Mutating a nanobody against a YCII-related protein

The starting design was a nanobody set against a surface of helices and loop on a YCII-related domain-containing protein from Microbacterium sp. All structures and binding effects described here came from computation, not experiment. Residues are numbered sequentially along each chain, without an antibody numbering scheme.

Target sequence: MTTYLVLYRRPAAAPDPMADPDPQAMAEGKAAWGAWLRGAGDAVVDFGSPTFPVEPAEGPDRISGFTILQAGSRAELEWLLSTHPHRTEGSFEVHAFARPPGA

Starting nanobody: QVQLVESGGRLVQTGGSLRLSCAASGDTSRIHDVGWFRQAPGKEREFVAAIIMGTGKTYYADSVAGRFTISRDNAKNTVALQMNSLKPEDTAIYYCAARKYIGSPTLKVYWGQGTQVTVSS

The nanobody's Asp33, Phe37, Phe47, Ala97 and Arg99 gathered around Trp79 on a target helix, and its CDR2 residue Tyr59 rested further along that helix. CDR3 reached across to the target stretch from Arg38 to Asp42, where another helix ran into a loop. Each new design was made from the best so far, the incumbent, and compared with it.

The first design was A50S+P105L. Ala50 in CDR2 had grazed target Trp79 and Thr83, while Pro105 in CDR3 had packed on target Gly41 and made a backbone hydrogen bond with target Asp42. Predicted affinity was lower, and the starting design stayed. Ser50 settled against the tryptophan, and Leu105 kept the backbone bond but left the glycine. That lost packing may have mattered, though either mutation could have been responsible.

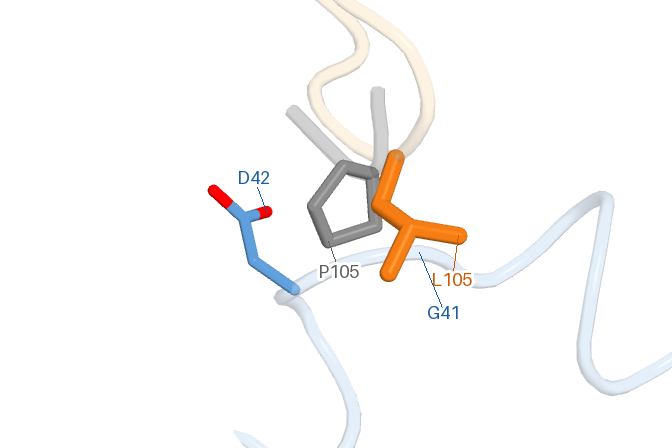
P105L beside target Gly41 and Asp42, with the old side chain in gray, the new one in orange and target residues in blue. Dashes in these pictures mark polar contacts in a single prediction; only those that persist from model to model count as bonds in the text.

A50P+Y59P changed CDR2 at Ala50, lightly touching target Trp79 and Thr83, and at Tyr59, lying on target Ser82 and Thr83. The pair was predicted to be beneficial and became the incumbent. Both prolines packed on the threonine, although the nanobody's Asp33 lost its hydrogen bond to target Trp79 and its Arg45 left target Ala75. Compact, rigid rings may have suited the threonine's methyl group, but their separate contributions were unknown.

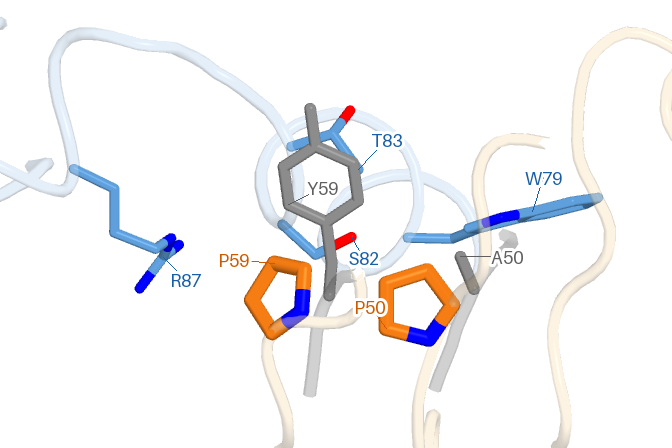
A50P+Y59P with target Trp79, Ser82, Thr83 and Arg87.

G35Q+A98Y+V109T altered residues around target Trp79, which Gly35 and Ala98 had brushed and Val109 had packed against. The combination was computed to be highly unfavorable and was discarded. No reliable binding arrangement emerged. Larger side chains at 35 and 98 might have crowded the tryptophan, but no single cause could be assigned.

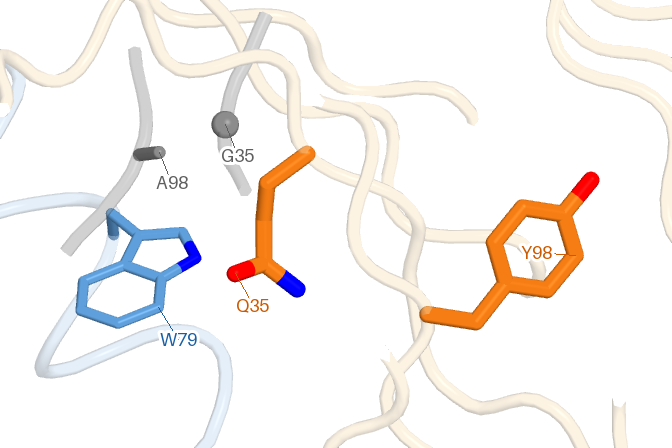
G35Q and A98Y near target Trp79.

In D33Y+P59L+L107E, the outgoing Asp33 had rested on target Trp79, Pro59 on target Thr83, and Leu107 loosely along target residues 38 to 42. The modelled interaction became much weaker, with no trustworthy pose to inspect. Added bulk at 33 or a negative charge near target Asp42 were possible explanations, neither tested alone.

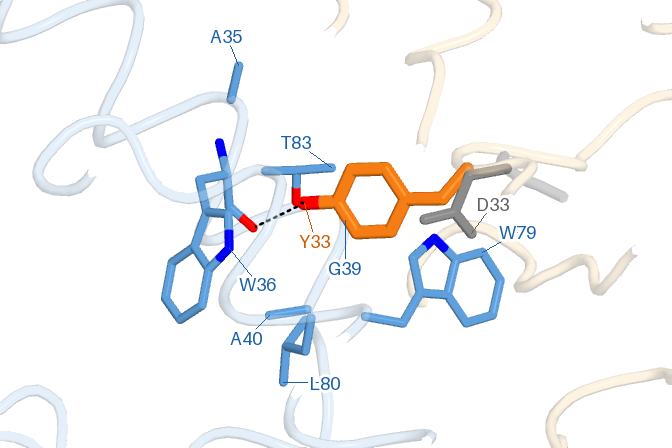
D33Y amid target residues including Trp36, Trp79, Leu80 and Thr83.

Y101F removed just a hydroxyl from CDR3, where Tyr101 had hydrogen-bonded to the backbone of target Arg38. Predicted affinity rose, and this design took over as incumbent. Phe101 lay on target Gly39 and Gly41, while the nanobody's Leu107 gained packing on target Ala40 and a backbone hydrogen bond to target Asp42; its Val109 left target Trp79. Glycines expose flat stretches of backbone, and covering them with a nonpolar ring was probably worth more than the lost bond.

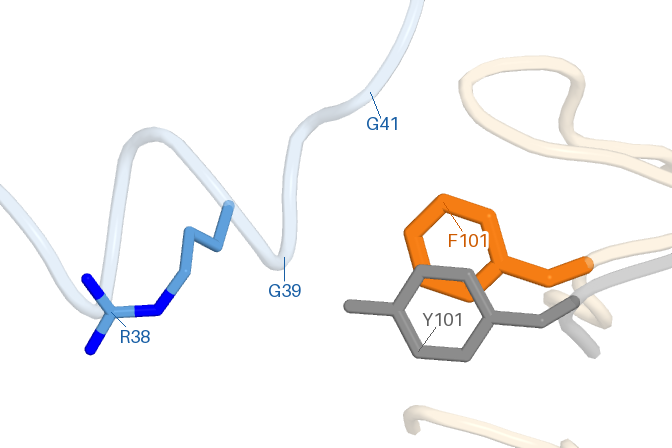
Y101F with target Arg38, Gly39 and Gly41.

V34D placed a charge in CDR1, where Val34 had made only glancing contact with target Trp79. It was predicted to be severely deleterious and was dropped. Asp34 made a backbone hydrogen bond to the tryptophan, but nanobody Pro50 came off target Thr83 and Leu107 off target Gly41. This position usually points into a nanobody's core, so burying a carboxylate may have distorted the binding surface.

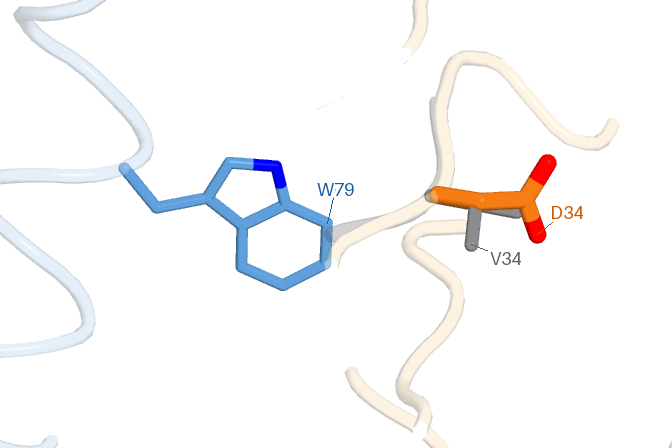
V34D near target Trp79.

R99D reversed the charge of Arg99, a CDR3 residue packed against target Trp79 and Leu80. Predicted affinity fell sharply, and the incumbent stood. The complex could not be modelled with confidence. Arginine's long chain and flat cationic tip suit an aromatic neighbor, whereas aspartate probably lacked the reach and may have been repelled by target Glu76.

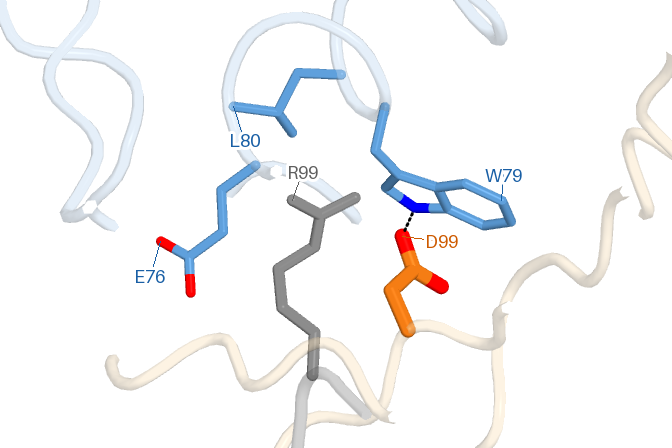
R99D with target Glu76, Trp79 and Leu80.

D33S+I52R+L107A touched every CDR. Asp33 had packed on target Trp79 and Ile52 on target Thr83, while Leu107 had covered target Ala40 and Gly41 and bonded to target Asp42. The set was computed to be strongly unfavorable and was not kept. Arg52 still met the threonine, but Ser33 and Ala107 only skimmed the target. Shortening those side chains plausibly cost more than the nanobody's Arg99 recovered through a new hydrogen bond to the backbone of target Ala40.

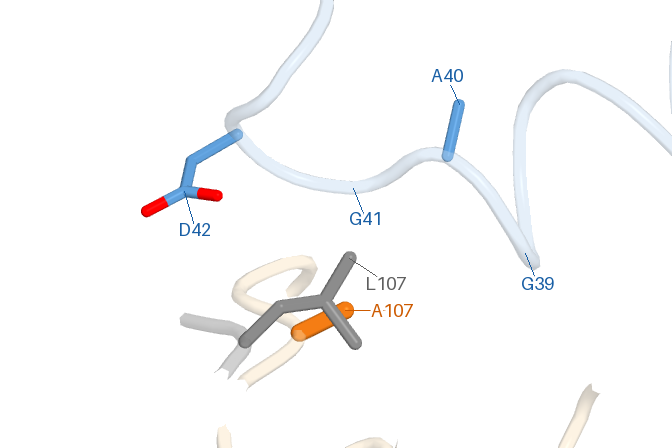
L107A along target Gly39, Ala40, Gly41 and Asp42.

F101Y+P105N replaced Phe101, which covered target Gly39 and Gly41, and Pro105, which met target Gly41 and Asp42. The modelled interaction got weaker, leaving the incumbent in place. Asn105 reproduced the proline's contacts, while Tyr101 gave up the glycines for its former bond to the backbone of target Arg38. Given the earlier result for Y101F alone, the restored hydroxyl was the likelier cause.

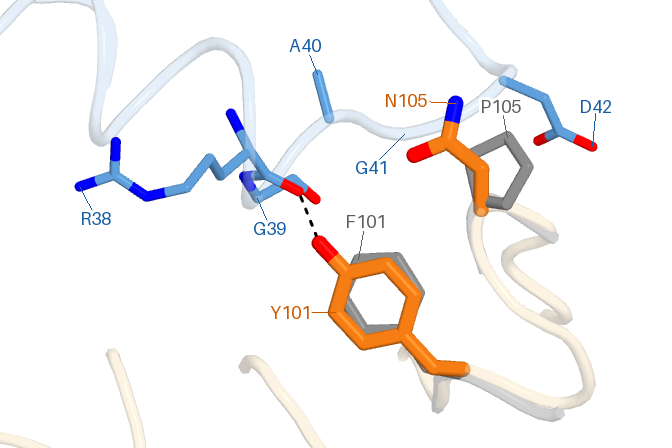
F101Y+P105N with the target stretch from Arg38 to Asp42.

H32T+L107F exchanged His32, packed on target Gly39, and Leu107, in contact with target Ala40, Gly41 and Asp42. Predicted affinity was far lower, and neither mutation was retained. Thr32 found no stable partner. Phe107 spread over target Arg38, Gly39 and Gly41, and the nanobody's Phe101 lost both glycines, suggesting that the rings competed for one patch. The missing histidine contact may also have contributed.

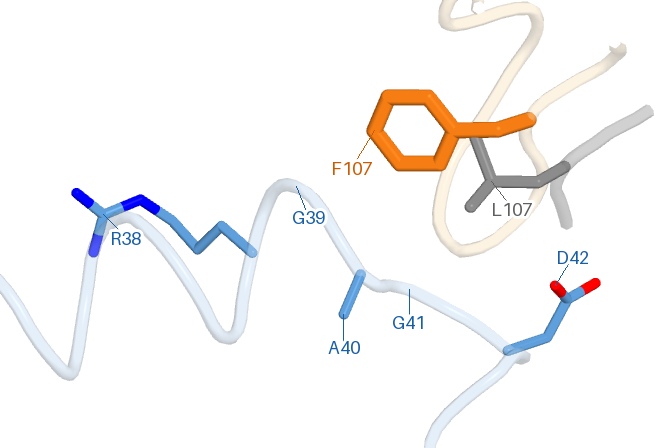
L107F beside target Arg38, Gly39, Ala40, Gly41 and Asp42.

G35P+I52L modified Gly35, at the edge of target Trp79, and Ile52, against target Thr83. The pair was predicted to be highly deleterious and was set aside. Pro35 packed on the tryptophan and Leu52 kept the threonine, but nanobody Pro50 and Pro59 left that threonine and Ala97 left the tryptophan. Filling the space at 35 may have displaced the target helix, although the leucine's role was unresolved.

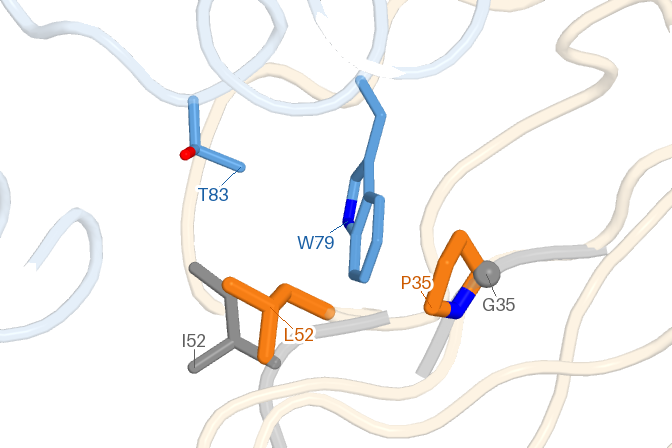
G35P+I52L with target Trp79 and Thr83, the old binder laid onto the new pose.

T55D introduced a charge at Thr55, a CDR2 residue with no lasting target contact. It was predicted to be neutral, so the incumbent remained. Asp55 also stayed clear of the target, presumably facing solvent that accommodated either side chain.

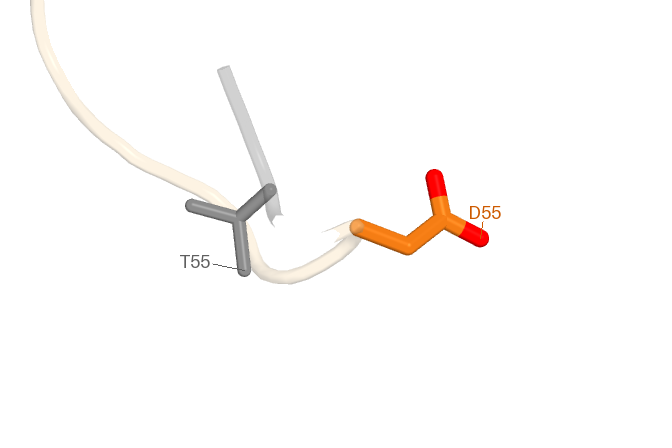
T55D, with no target residue close enough to be drawn.

P50R substituted a long, charged residue for Pro50, which had sat on target Thr83. This was computed to be very unfavorable and was rejected. No credible pose was obtained. The space against the target helix had accepted alanine, serine and proline, and was probably too tight for arginine.

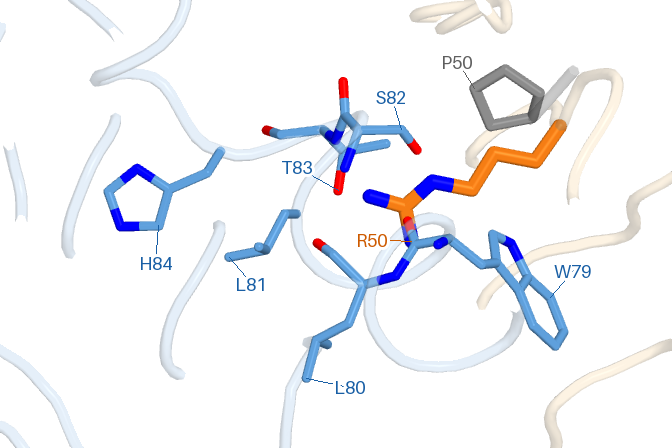
P50R near target Trp79, Ser82 and Thr83, the variant laid onto the earlier design's pose.

P59F+P105R+L107I replaced Pro59, on target Thr83; Pro105, on target Gly41 and Asp42; and Leu107, on target Ala40, Gly41 and Asp42. The modelled interaction got stronger, and this became the incumbent. Phe59 packed on target Ser82 and Arg87. Arg105 hydrogen-bonded to the backbone of target Gly41 and Val44 and packed on target Asp42, with which both it and Ile107 retained backbone bonds. Elsewhere, nanobody Lys57 bonded to the backbone of target Thr83, and Arg99 to that of target Gly39. Arginine's donors likely suited the loop's exposed carbonyls, but the gain belonged to the mutations as a group.

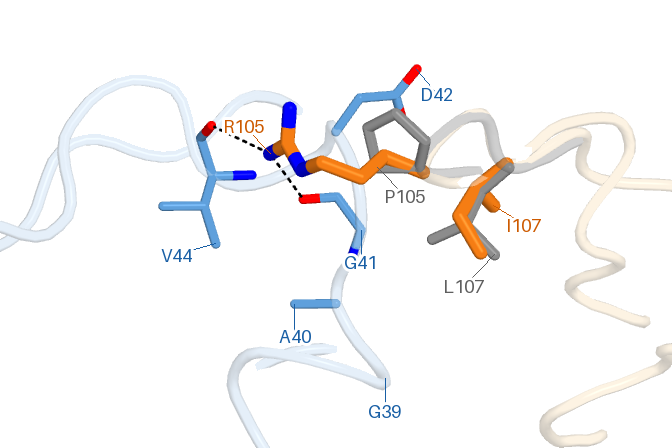
P105R and L107I along target Gly39, Ala40, Gly41, Asp42 and Val44.

G35S added a small polar side chain at Gly35, which had only just reached target Trp79. Predicted affinity was much lower, and glycine stayed. Ser35 both packed on the tryptophan and hydrogen-bonded to it, and nanobody Pro50 gained contact with it too, so the contacts did not explain the loss. Together with the glutamine and proline designs, this suggested that the position needed glycine's empty space or backbone freedom.

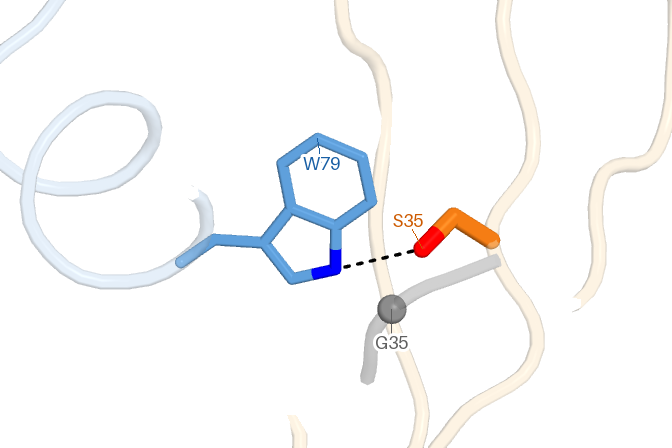
G35S next to target Trp79.

P50G+I52L+F101E changed Pro50, by then in faint contact with target Trp79, Ser82 and Thr83; Ile52, on target Thr83; and Phe101, on target Gly39 and Gly41. The combination was predicted to be strongly deleterious and was not adopted. Gly50 and Leu52 had no steady hold on the target, and nanobody Lys57 and Asp33 lost their hydrogen bonds to target Thr83 and Trp79, respectively. Glu101 formed a salt bridge with target Arg38, apparently too little to offset these losses and the missing ring.

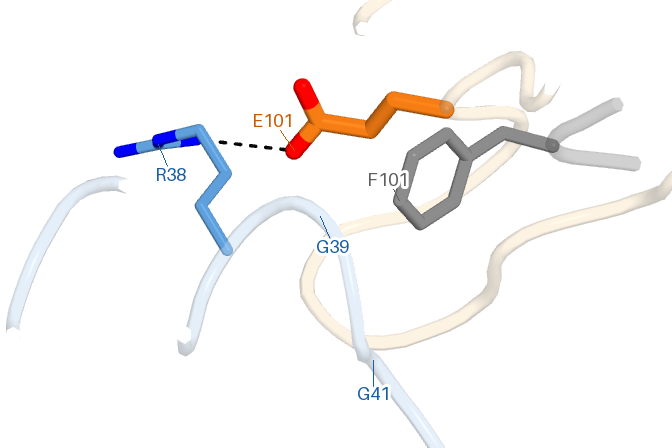
F101E with target Arg38, Gly39 and Gly41.

R99Y+F101I+R105H reworked CDR3. Arg99 had packed on target Trp79 and bonded to the backbone of target Gly39 and Ala40, Phe101 had covered target Gly39 and Gly41, and Arg105 had engaged target Gly41, Asp42 and Val44. The modelled interaction weakened greatly, and the incumbent held. No dependable pose remained, perhaps because both arginines and the flat ring were removed at once.

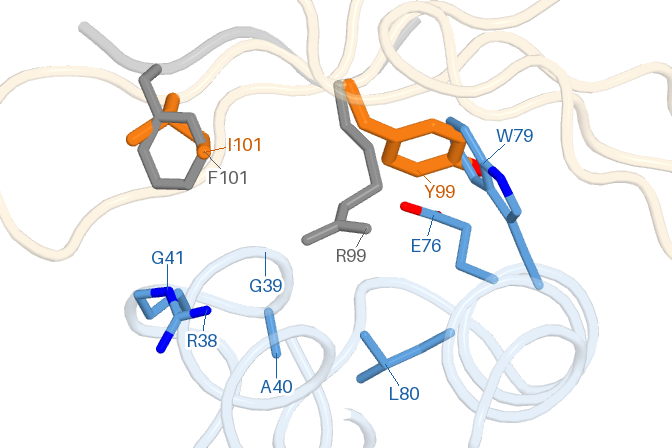
R99Y and F101I near target residues including Gly39, Gly41 and Trp79, the variant laid onto the earlier design's pose.

The best design overall therefore carried A50P+Y59F+Y101F+P105R+L107I. Its interface was modelled with confidence, and its predicted affinity was far higher than that of the start.

Final nanobody: QVQLVESGGRLVQTGGSLRLSCAASGDTSRIHDVGWFRQAPGKEREFVAPIIMGTGKTFYADSVAGRFTISRDNAKNTVALQMNSLKPEDTAIYYCAARKFIGSRTIKVYWGQGTQVTVSS

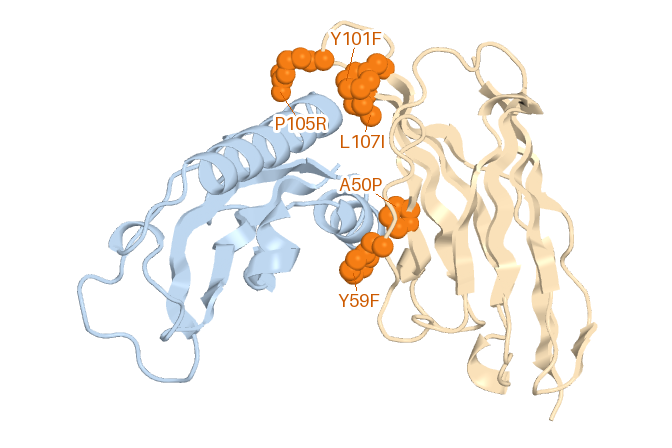
The final complex, with the target in pale blue, the binder in pale orange and side chains that differ from the start as orange spheres.

On the target helix, the predictions favored enclosing Trp79 with the nanobody's Asp33, Phe37, Phe47, Ala97 and Arg99 while keeping glycine at 35. Around target Ser82, Thr83 and Arg87, they favored a compact residue at 50, together with Ile52, Lys57 and an aromatic ring at 59. Along target residues 39 to 44, they favored nanobody His32 and Phe101 lying on the glycines, arginines at 99 and 105 donating hydrogen bonds to the backbone, and a branched aliphatic residue at 107.

The clearest single preferences were for Val34, Gly35, Arg99 and Phe101, while support for the residues at 59, 105 and 107 came only from combinations. The predictions argued against an acid at 34 or 99, a side chain at 35 and a long charged residue at 50. They favored close packing and backbone recognition over polar contacts gained at the expense of fit.